A protein surface that sets charged side chains among hydrophobic ones poses a double problem: a binder must cover the nonpolar groups while replacing the hydrogen bonds that their charged neighbours make with water. The target here, a YdhG-like domain-containing protein from Proteiniclasticum, presents such a surface to an antibody Fv.

Target: MKTCKKCGTAYEKEKGHVCEVEKKEVESYILSQREEIQPLLREIRETILSAVPGAYEKISWKMPTFYKTHDIIHFAAFKNHWGLYPGPVAIEHFKERFEGLTYSKGAVQFPYDRPLDKKLIYDMTRWCHETGNHH

Starting Fv: VH: QVQLVQSGAEVKKPGSSVKVSCKASGGFSPYNHISWVRQAPGQGLEYLGYIAPTNGAAYYNQKFKGRVTITADKSTSTAYMELSSLRSEDTAVYYCARNGIEGYFLTPFAYWGQGTMVTVSS VL: DVVMTQSPLSLPVTLGQPASISCRSSQSLKPFTSGYSLYWFQQRPGQSPRRLIYKASNRDSGVPDRFSGSGSGTDFTLKISRVEAEDVGVYYCMQNEESPITFGQGTKLEIK

Structure prediction before any mutation:
Amino acid sequence: MKTCKKCGTAYEKEKGHVCEVEKKEVESYILSQREEIQPLLREIRETILSAVPGAYEKISWKMPTFYKTHDIIHFAAFKNHWGLYPGPVAIEHFKERFEGLTYSKGAVQFPYDRPLDKKLIYDMTRWCHETGNHH
Amino acid sequence: QVQLVQSGAEVKKPGSSVKVSCKASGGFSPYNHISWVRQAPGQGLEYLGYIAPTNGAAYYNQKFKGRVTITADKSTSTAYMELSSLRSEDTAVYYCARNGIEGYFLTPFAYWGQGTMVTVSS
Amino acid sequence: DVVMTQSPLSLPVTLGQPASISCRSSQSLKPFTSGYSLYWFQQRPGQSPRRLIYKASNRDSGVPDRFSGSGSGTDFTLKISRVEAEDVGVYYCMQNEESPITFGQGTKLEIK
């Protein structure tokens, strides 16, 4: 008999446990943001999940984080932009596709008034997963 | 157009709870939020919170300190707002409302239900 | 919470004349997309509210062009160029820039 550290639910070790708190962490993050951008954030989430079937999601470093064995990619919402955090190797690999965007060693910023580039998000996420270059 | 149909008027005693329903004729999509707003007699509008019905996640105005619970049933396309520990100051018309969409951005309160009068009296 | 202050609270208007309603926020509403997160609603007697203006200046579908919204920062205005009988009701502004959503106290428009 084990107790889930996130939700406190008792469960049998050999049966495992789907944590309701963990399942809803990213949705709670999105709901804590300005209502106006929440569909955008959900679309970003869905795009990331579509690129890595079976990926888990959690909050790490106060950001939505997508993982399987290891962390793959993060995103975060800010006042005037959202950011994608694929790690420094991915930034270097994809930077030619960042025309007009602000980026740093491990992050790229997307102003909210810029059309959502789902193909870029998908490609970066897929690449991070396939290459393992997401640390 | 989207039609939001609310449950009928309620008369409640202080200390009890009320649960108001809001049926969305067009169903729910991942881009739908159902919001709740109340209006005391002769007063303005006050925001309670919302739910994203397809994932069940809800937001609450902290002013109500856990007295409000917002839920949804996808199979019946119905949202619910429950207010507990009722007081006379909770007497109001309770509205549900649904967002519009512009691109990937919500625009709040585009469509409104007809309202549900809740009267709290001893 | 952001306080939205409307003026006037009571607005008697002669039929066919213009009307103007002011809405002031307790802090600057900064645009992040194509407009301010400020909205205008009309509530006719005995009816549910109806959204007129979204993002400060955009009319909703089916709203007559005699209604217009404008403003920036802390100061926003709803104008009716020629008041008609069906315009009687209470008008509310609302901000959604900062959580929680807050409404102005309302402006009652009447035909005098």

Every structure and binding verdict comes from prediction rather than measurement. Numbering is sequential along each chain; antibody residues carry VH or VL, and unprefixed residues are the target's. Each mutant is compared with its parent, the best design so far, and its mutations carry forward only where stated.

## VH Y50N

VH Y50, which lies against target E35 and hydrogen-bonds to Q38, becomes asparagine. The mutant shows far poorer predicted binding. No reliable pose emerges, but asparagine is probably too short to replace either contact.

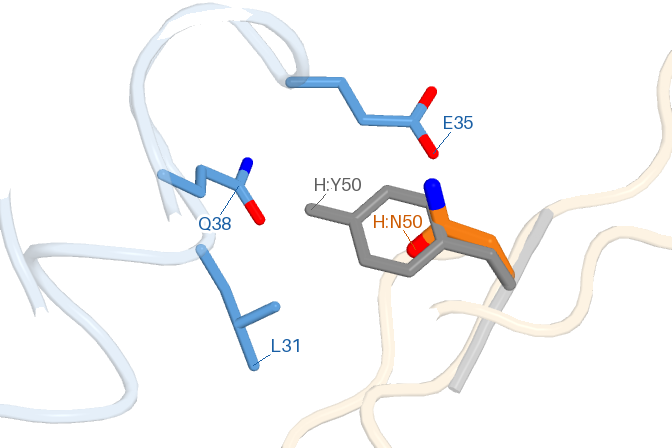
VH Y50N overlaid on the parent's pose, with the old side chain gray, the new orange, and target L31, E35 and Q38 blue. The close-ups each come from a single predicted structure, whose polar contacts are dashed; only those that persist from model to model count as bonds in the text.

## VH H33T

Threonine replaces VH H33, which rests on E35 and hydrogen-bonds to both E35 and R42. Against the parent, the mutant ranks far lower for predicted binding. Its placement is uncertain; a single hydroxyl presumably cannot span two partners as the imidazole ring does.

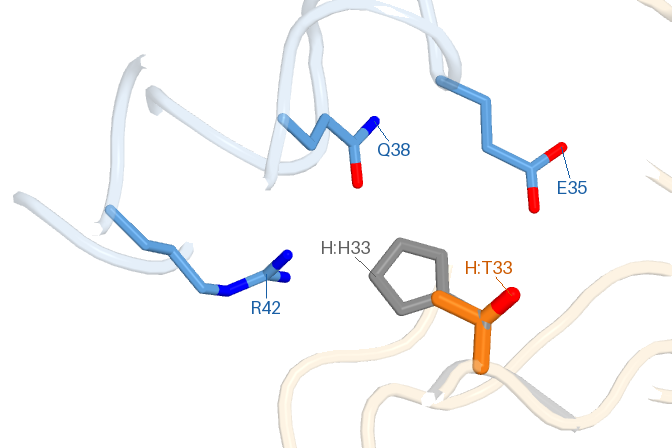
VH H33T overlaid on the parent's pose, with target E35, Q38 and R42.

## VH Y31L

VH Y31, whose ring covers P39, becomes leucine. Predicted binding goes down. The new contacts are unresolved, though a flat aromatic face generally suits proline better than a branched side chain does.

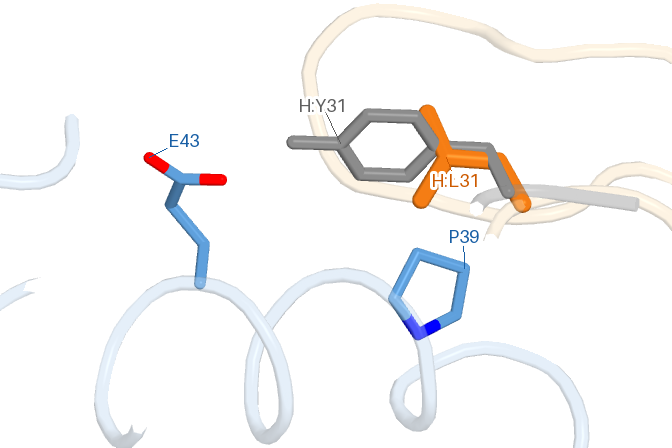
VH Y31L with target P39 and E43.

## VL S37K

Lysine replaces VL S37, a hydrogen-bond partner of R34 and E36. Under this mutation, modelled binding is much worse. The pose is unsettled, but lysine may crowd the site and repel R34.

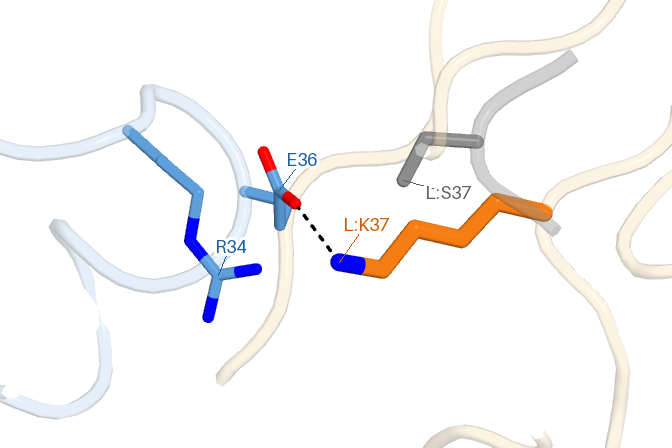
VL S37K with target R34 and E36.

## VL F32T and VL S37A

VL F32, nestled against R34, E36, I37 and Y112, becomes threonine, while VL S37 gives up the hydroxyl that bonds to R34 and E36. The mutant shows far poorer computed binding and has no dependable pose. Lost aromatic packing, lost hydrogen bonds or both could be responsible.

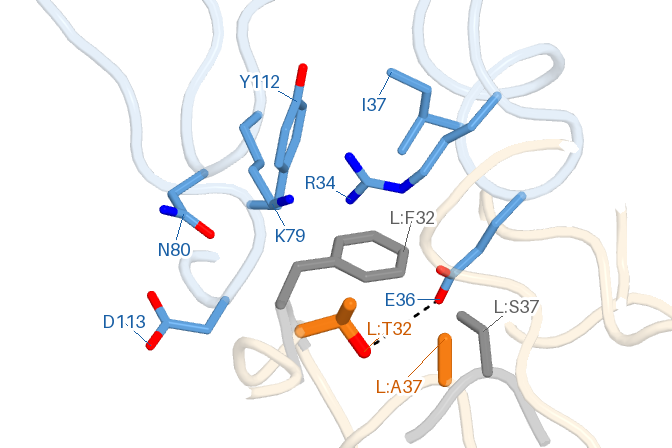
VL F32T and VL S37A with target R34, E36, I37, K79, N80, Y112 and D113.

## VH A58Y

VH A58, which only grazes target L31, becomes tyrosine. The mutant ranks below the parent for predicted binding. Its geometry is uncertain, and the faint original contact does not explain the decline.

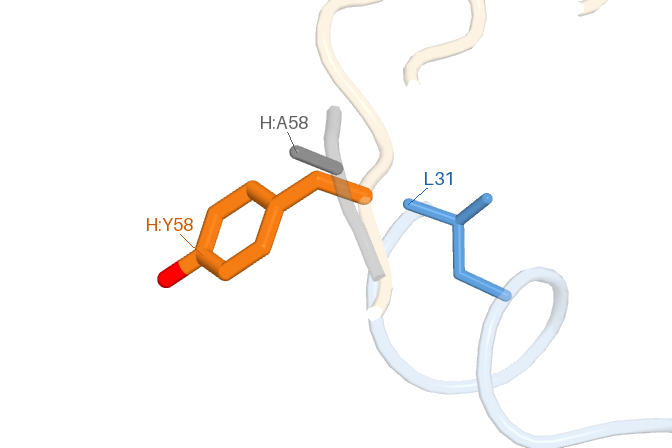
VH A58Y overlaid on the parent's pose, with target L31.

## VH Y50D and VH L106V

Aspartate replaces VH Y50 beside E35 and Q38. Valine replaces VH L106, which contacts E35, E36 and P39 and shares a backbone hydrogen bond with E36. Predicted binding falls steeply. No trustworthy pose results; repulsion between aspartate and E35 is plausible, but the two effects cannot be separated.

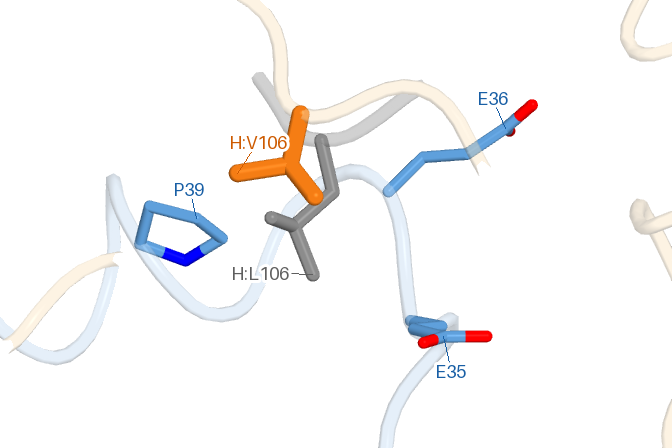
VH L106V overlaid on the parent's pose, with target E35, E36 and P39.

## VH H33G and VL E97L

VH H33, the partner of E35 and R42, becomes glycine, and VL E97, salt-bridged to R34, becomes leucine. With these mutations, modelled binding is much worse. The complex is poorly defined, perhaps because neither replacement can supply the original polar contacts.

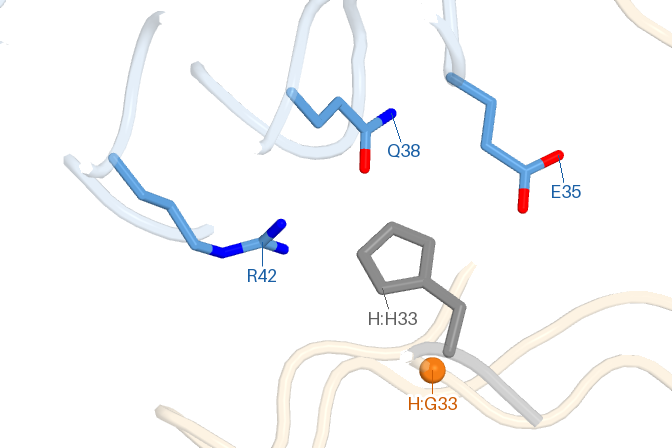
VH H33G overlaid on the parent's pose, with target E35, Q38 and R42.

## VH Y50L

Leucine takes the place of VH Y50 against E35 and Q38. The mutant shows far poorer predicted binding and cannot be placed reliably. Hydrophobicity alone seems insufficient, as leucine lacks both the flat ring and the hydroxyl.

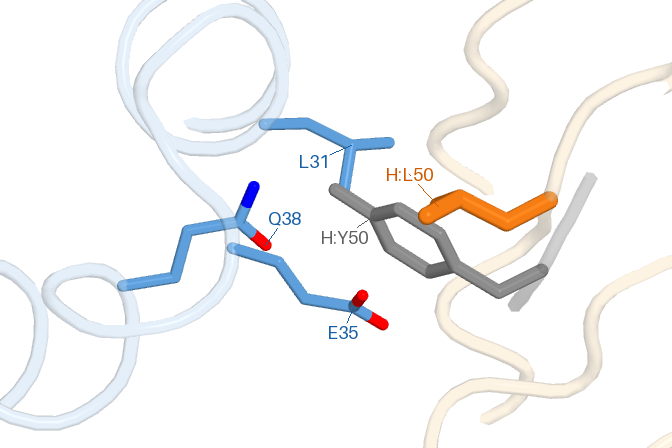
VH Y50L with target L31, E35 and Q38.

## VH Y104Q and VL E97K

VH Y104, which lies against L40, E43 and L116 and bonds backbone to backbone with L40, becomes glutamine. VL E97, paired with R34, becomes lysine. The mutant ranks far below the parent for computed binding. Without a firm pose, reduced packing on the leucines and repulsion from R34 both remain possible causes.

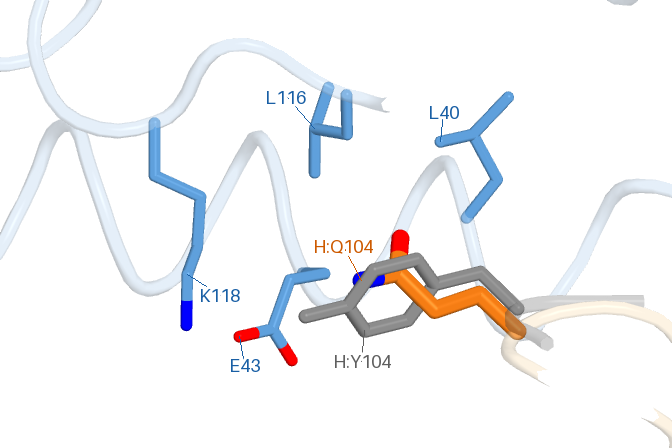
VH Y104Q with target L40, E43, L116 and K118.

## VH Y50T

Threonine replaces VH Y50 at its contact with E35 and Q38. Predicted binding drops sharply, and the pose is indeterminate. Threonine has a hydroxyl but, like asparagine, aspartate and leucine, probably lacks the necessary reach.

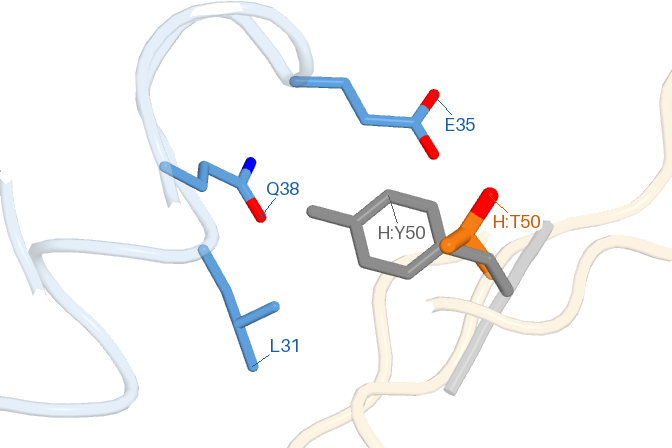
VH Y50T overlaid on the parent's pose, with target L31, E35 and Q38.

## VL S37D and VL I101T

VL S37, bonded to R34 and E36, becomes aspartate, and VL I101, which brushes E35, becomes threonine. Under this pair, modelled binding is worse. The contacts are uncertain; aspartate might repel E36, although threonine could also contribute.

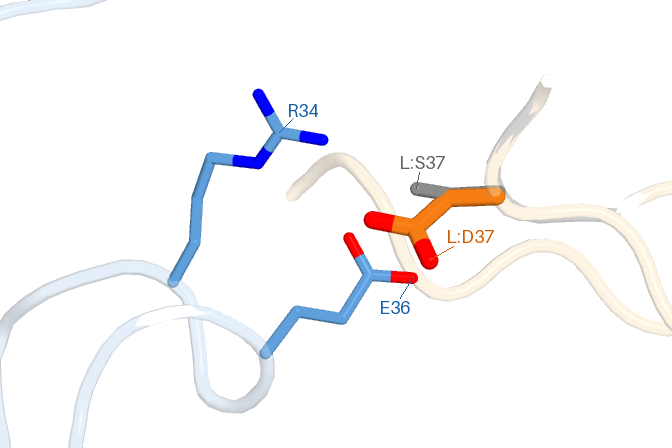
VL S37D overlaid on the parent's pose, with target R34 and E36.

## VH Y50D and VL P31A

Aspartate replaces VH Y50 beside E35 and Q38, and alanine replaces VL P31, which scarcely reaches N80. The mutant shows far poorer predicted binding, with no secure pose. This fits the other losses of VH Y50, though removing proline may also loosen the VL loop.

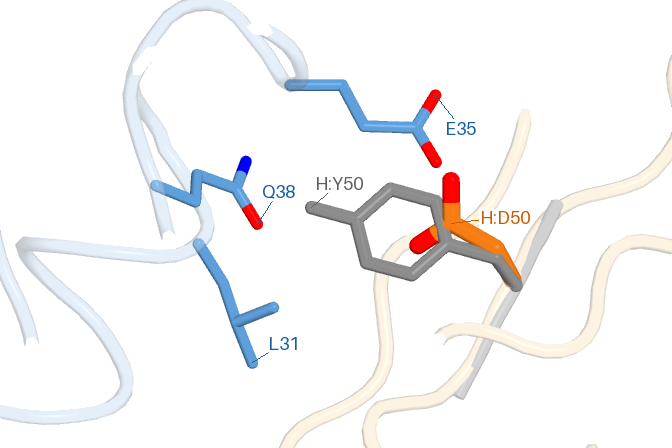
VH Y50D overlaid on the parent's pose, with target L31, E35 and Q38.

## VL I101Y

VL I101, in marginal contact with E35, becomes tyrosine. Against the parent, the mutant ranks far higher for predicted binding, and it becomes the new parent.

The tyrosine lies against E35 and hydrogen-bonds to it, probably because the ring carries a donor across a gap that isoleucine or threonine would leave open. Meanwhile E36 changes partners, losing hydrogen bonds to VL S37 and VL Y39 while gaining one to VL T33 and a salt bridge to VL K55. Some of the benefit may come from this rearrangement.

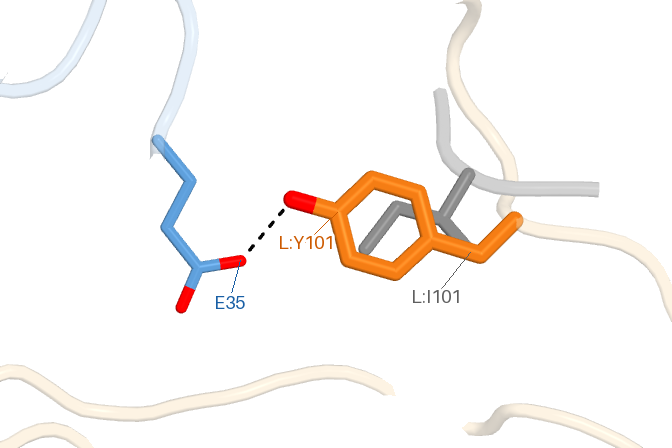
VL I101Y with target E35.

## VH P30R

Arginine replaces VH P30, which just skims R42. Predicted binding goes up, and the mutation is carried forward. The arginine forms a salt bridge with E43, while VH Y50 gains packing against target L31, and VH I101 against P39. The long cationic side chain likely helps by reaching an acid that proline cannot pair with.

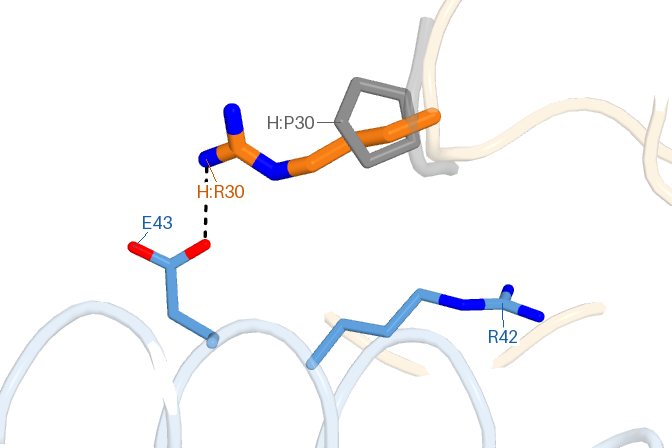
VH P30R with target R42 and E43.

## VH N55T and VH N99T

Threonines replace VH N55, which lightly touches E27 and R42, and VH N99, which has no persistent target contact. With both mutations, modelled binding is better, and both pass into the parent. VH T55 now rests against R42, and VH T99 grazes E35. Threonine's methyl group may offer a snugger fit, but neither mutation can be credited alone.

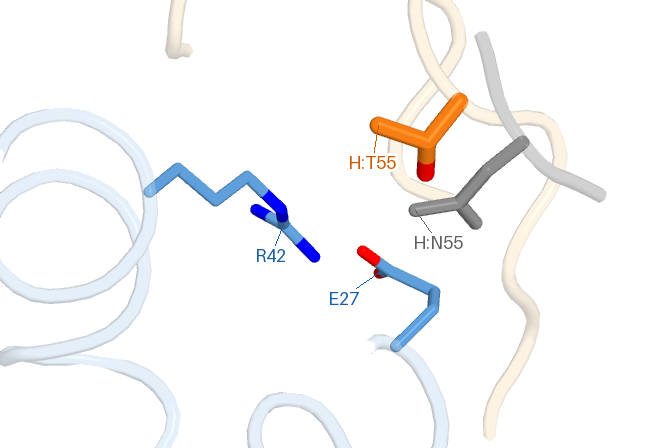
VH N55T with target E27 and R42.

## VH Y31R and VH L106V

VH Y31, which in this parent covers P39 and hydrogen-bonds to E43, becomes arginine. VH L106, set against E35 and P39 with a backbone bond to E36, becomes valine. Predicted binding goes down, so the parent stays.

Valine keeps those contacts and adds packing against E36. Arginine, however, hardly meets P39 and makes no bond to E43, and VH I101 also loses its hold on P39. Uncovering that proline is a plausible cause, consistent with VH Y31L, although valine's share is unknown.

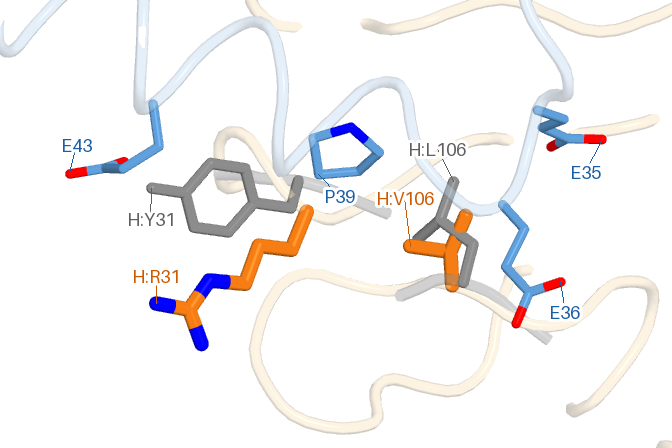
VH Y31R and VH L106V with target E35, E36, P39 and E43.

## The resulting interface

The best design combines VL I101Y, VH P30R, VH N55T and VH N99T. It ranks far above the start for predicted binding, and its interface is modelled with confidence.

Final Fv: VH: QVQLVQSGAEVKKPGSSVKVSCKASGGFSRYNHISWVRQAPGQGLEYLGYIAPTTGAAYYNQKFKGRVTITADKSTSTAYMELSSLRSEDTAVYYCARTGIEGYFLTPFAYWGQGTMVTVSS VL: DVVMTQSPLSLPVTLGQPASISCRSSQSLKPFTSGYSLYWFQQRPGQSPRRLIYKASNRDSGVPDRFSGSGSGTDFTLKISRVEAEDVGVYYCMQNEESPYTFGQGTKLEIK

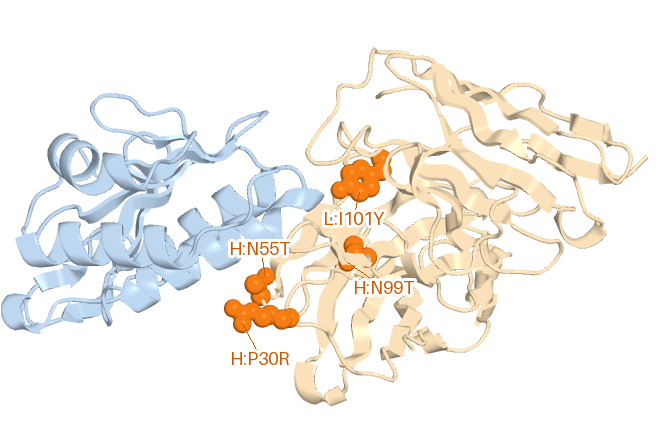
The final complex, with the target pale blue, the Fv pale orange, and side chains that differ from the start as orange spheres.

The predictions favor surrounding target E35 with rings that both pack and hydrogen-bond: histidine at VH 33 and tyrosines at VH 50 and VL 101, with VH Y50 directing its bond to Q38. They also favor tyrosine at VH 31 over P39, arginine at VH 30 opposite E43, a small serine at VL 37 beside R34, and the threonine pair at VH 55 and VH 99. VH Y104, VH F105, VH L106 and VL F32 cover the nonpolar surface around I37, P39, L40 and Y112, although none is tested alone.

The changes to avoid, by the same predictions, are replacing the contact rings with nonaromatic side chains, putting a charge at VL 37 and adding bulk at VH 58. In these models, the site prefers a binder that supplies partners for its charged groups while keeping the neighbouring surface covered.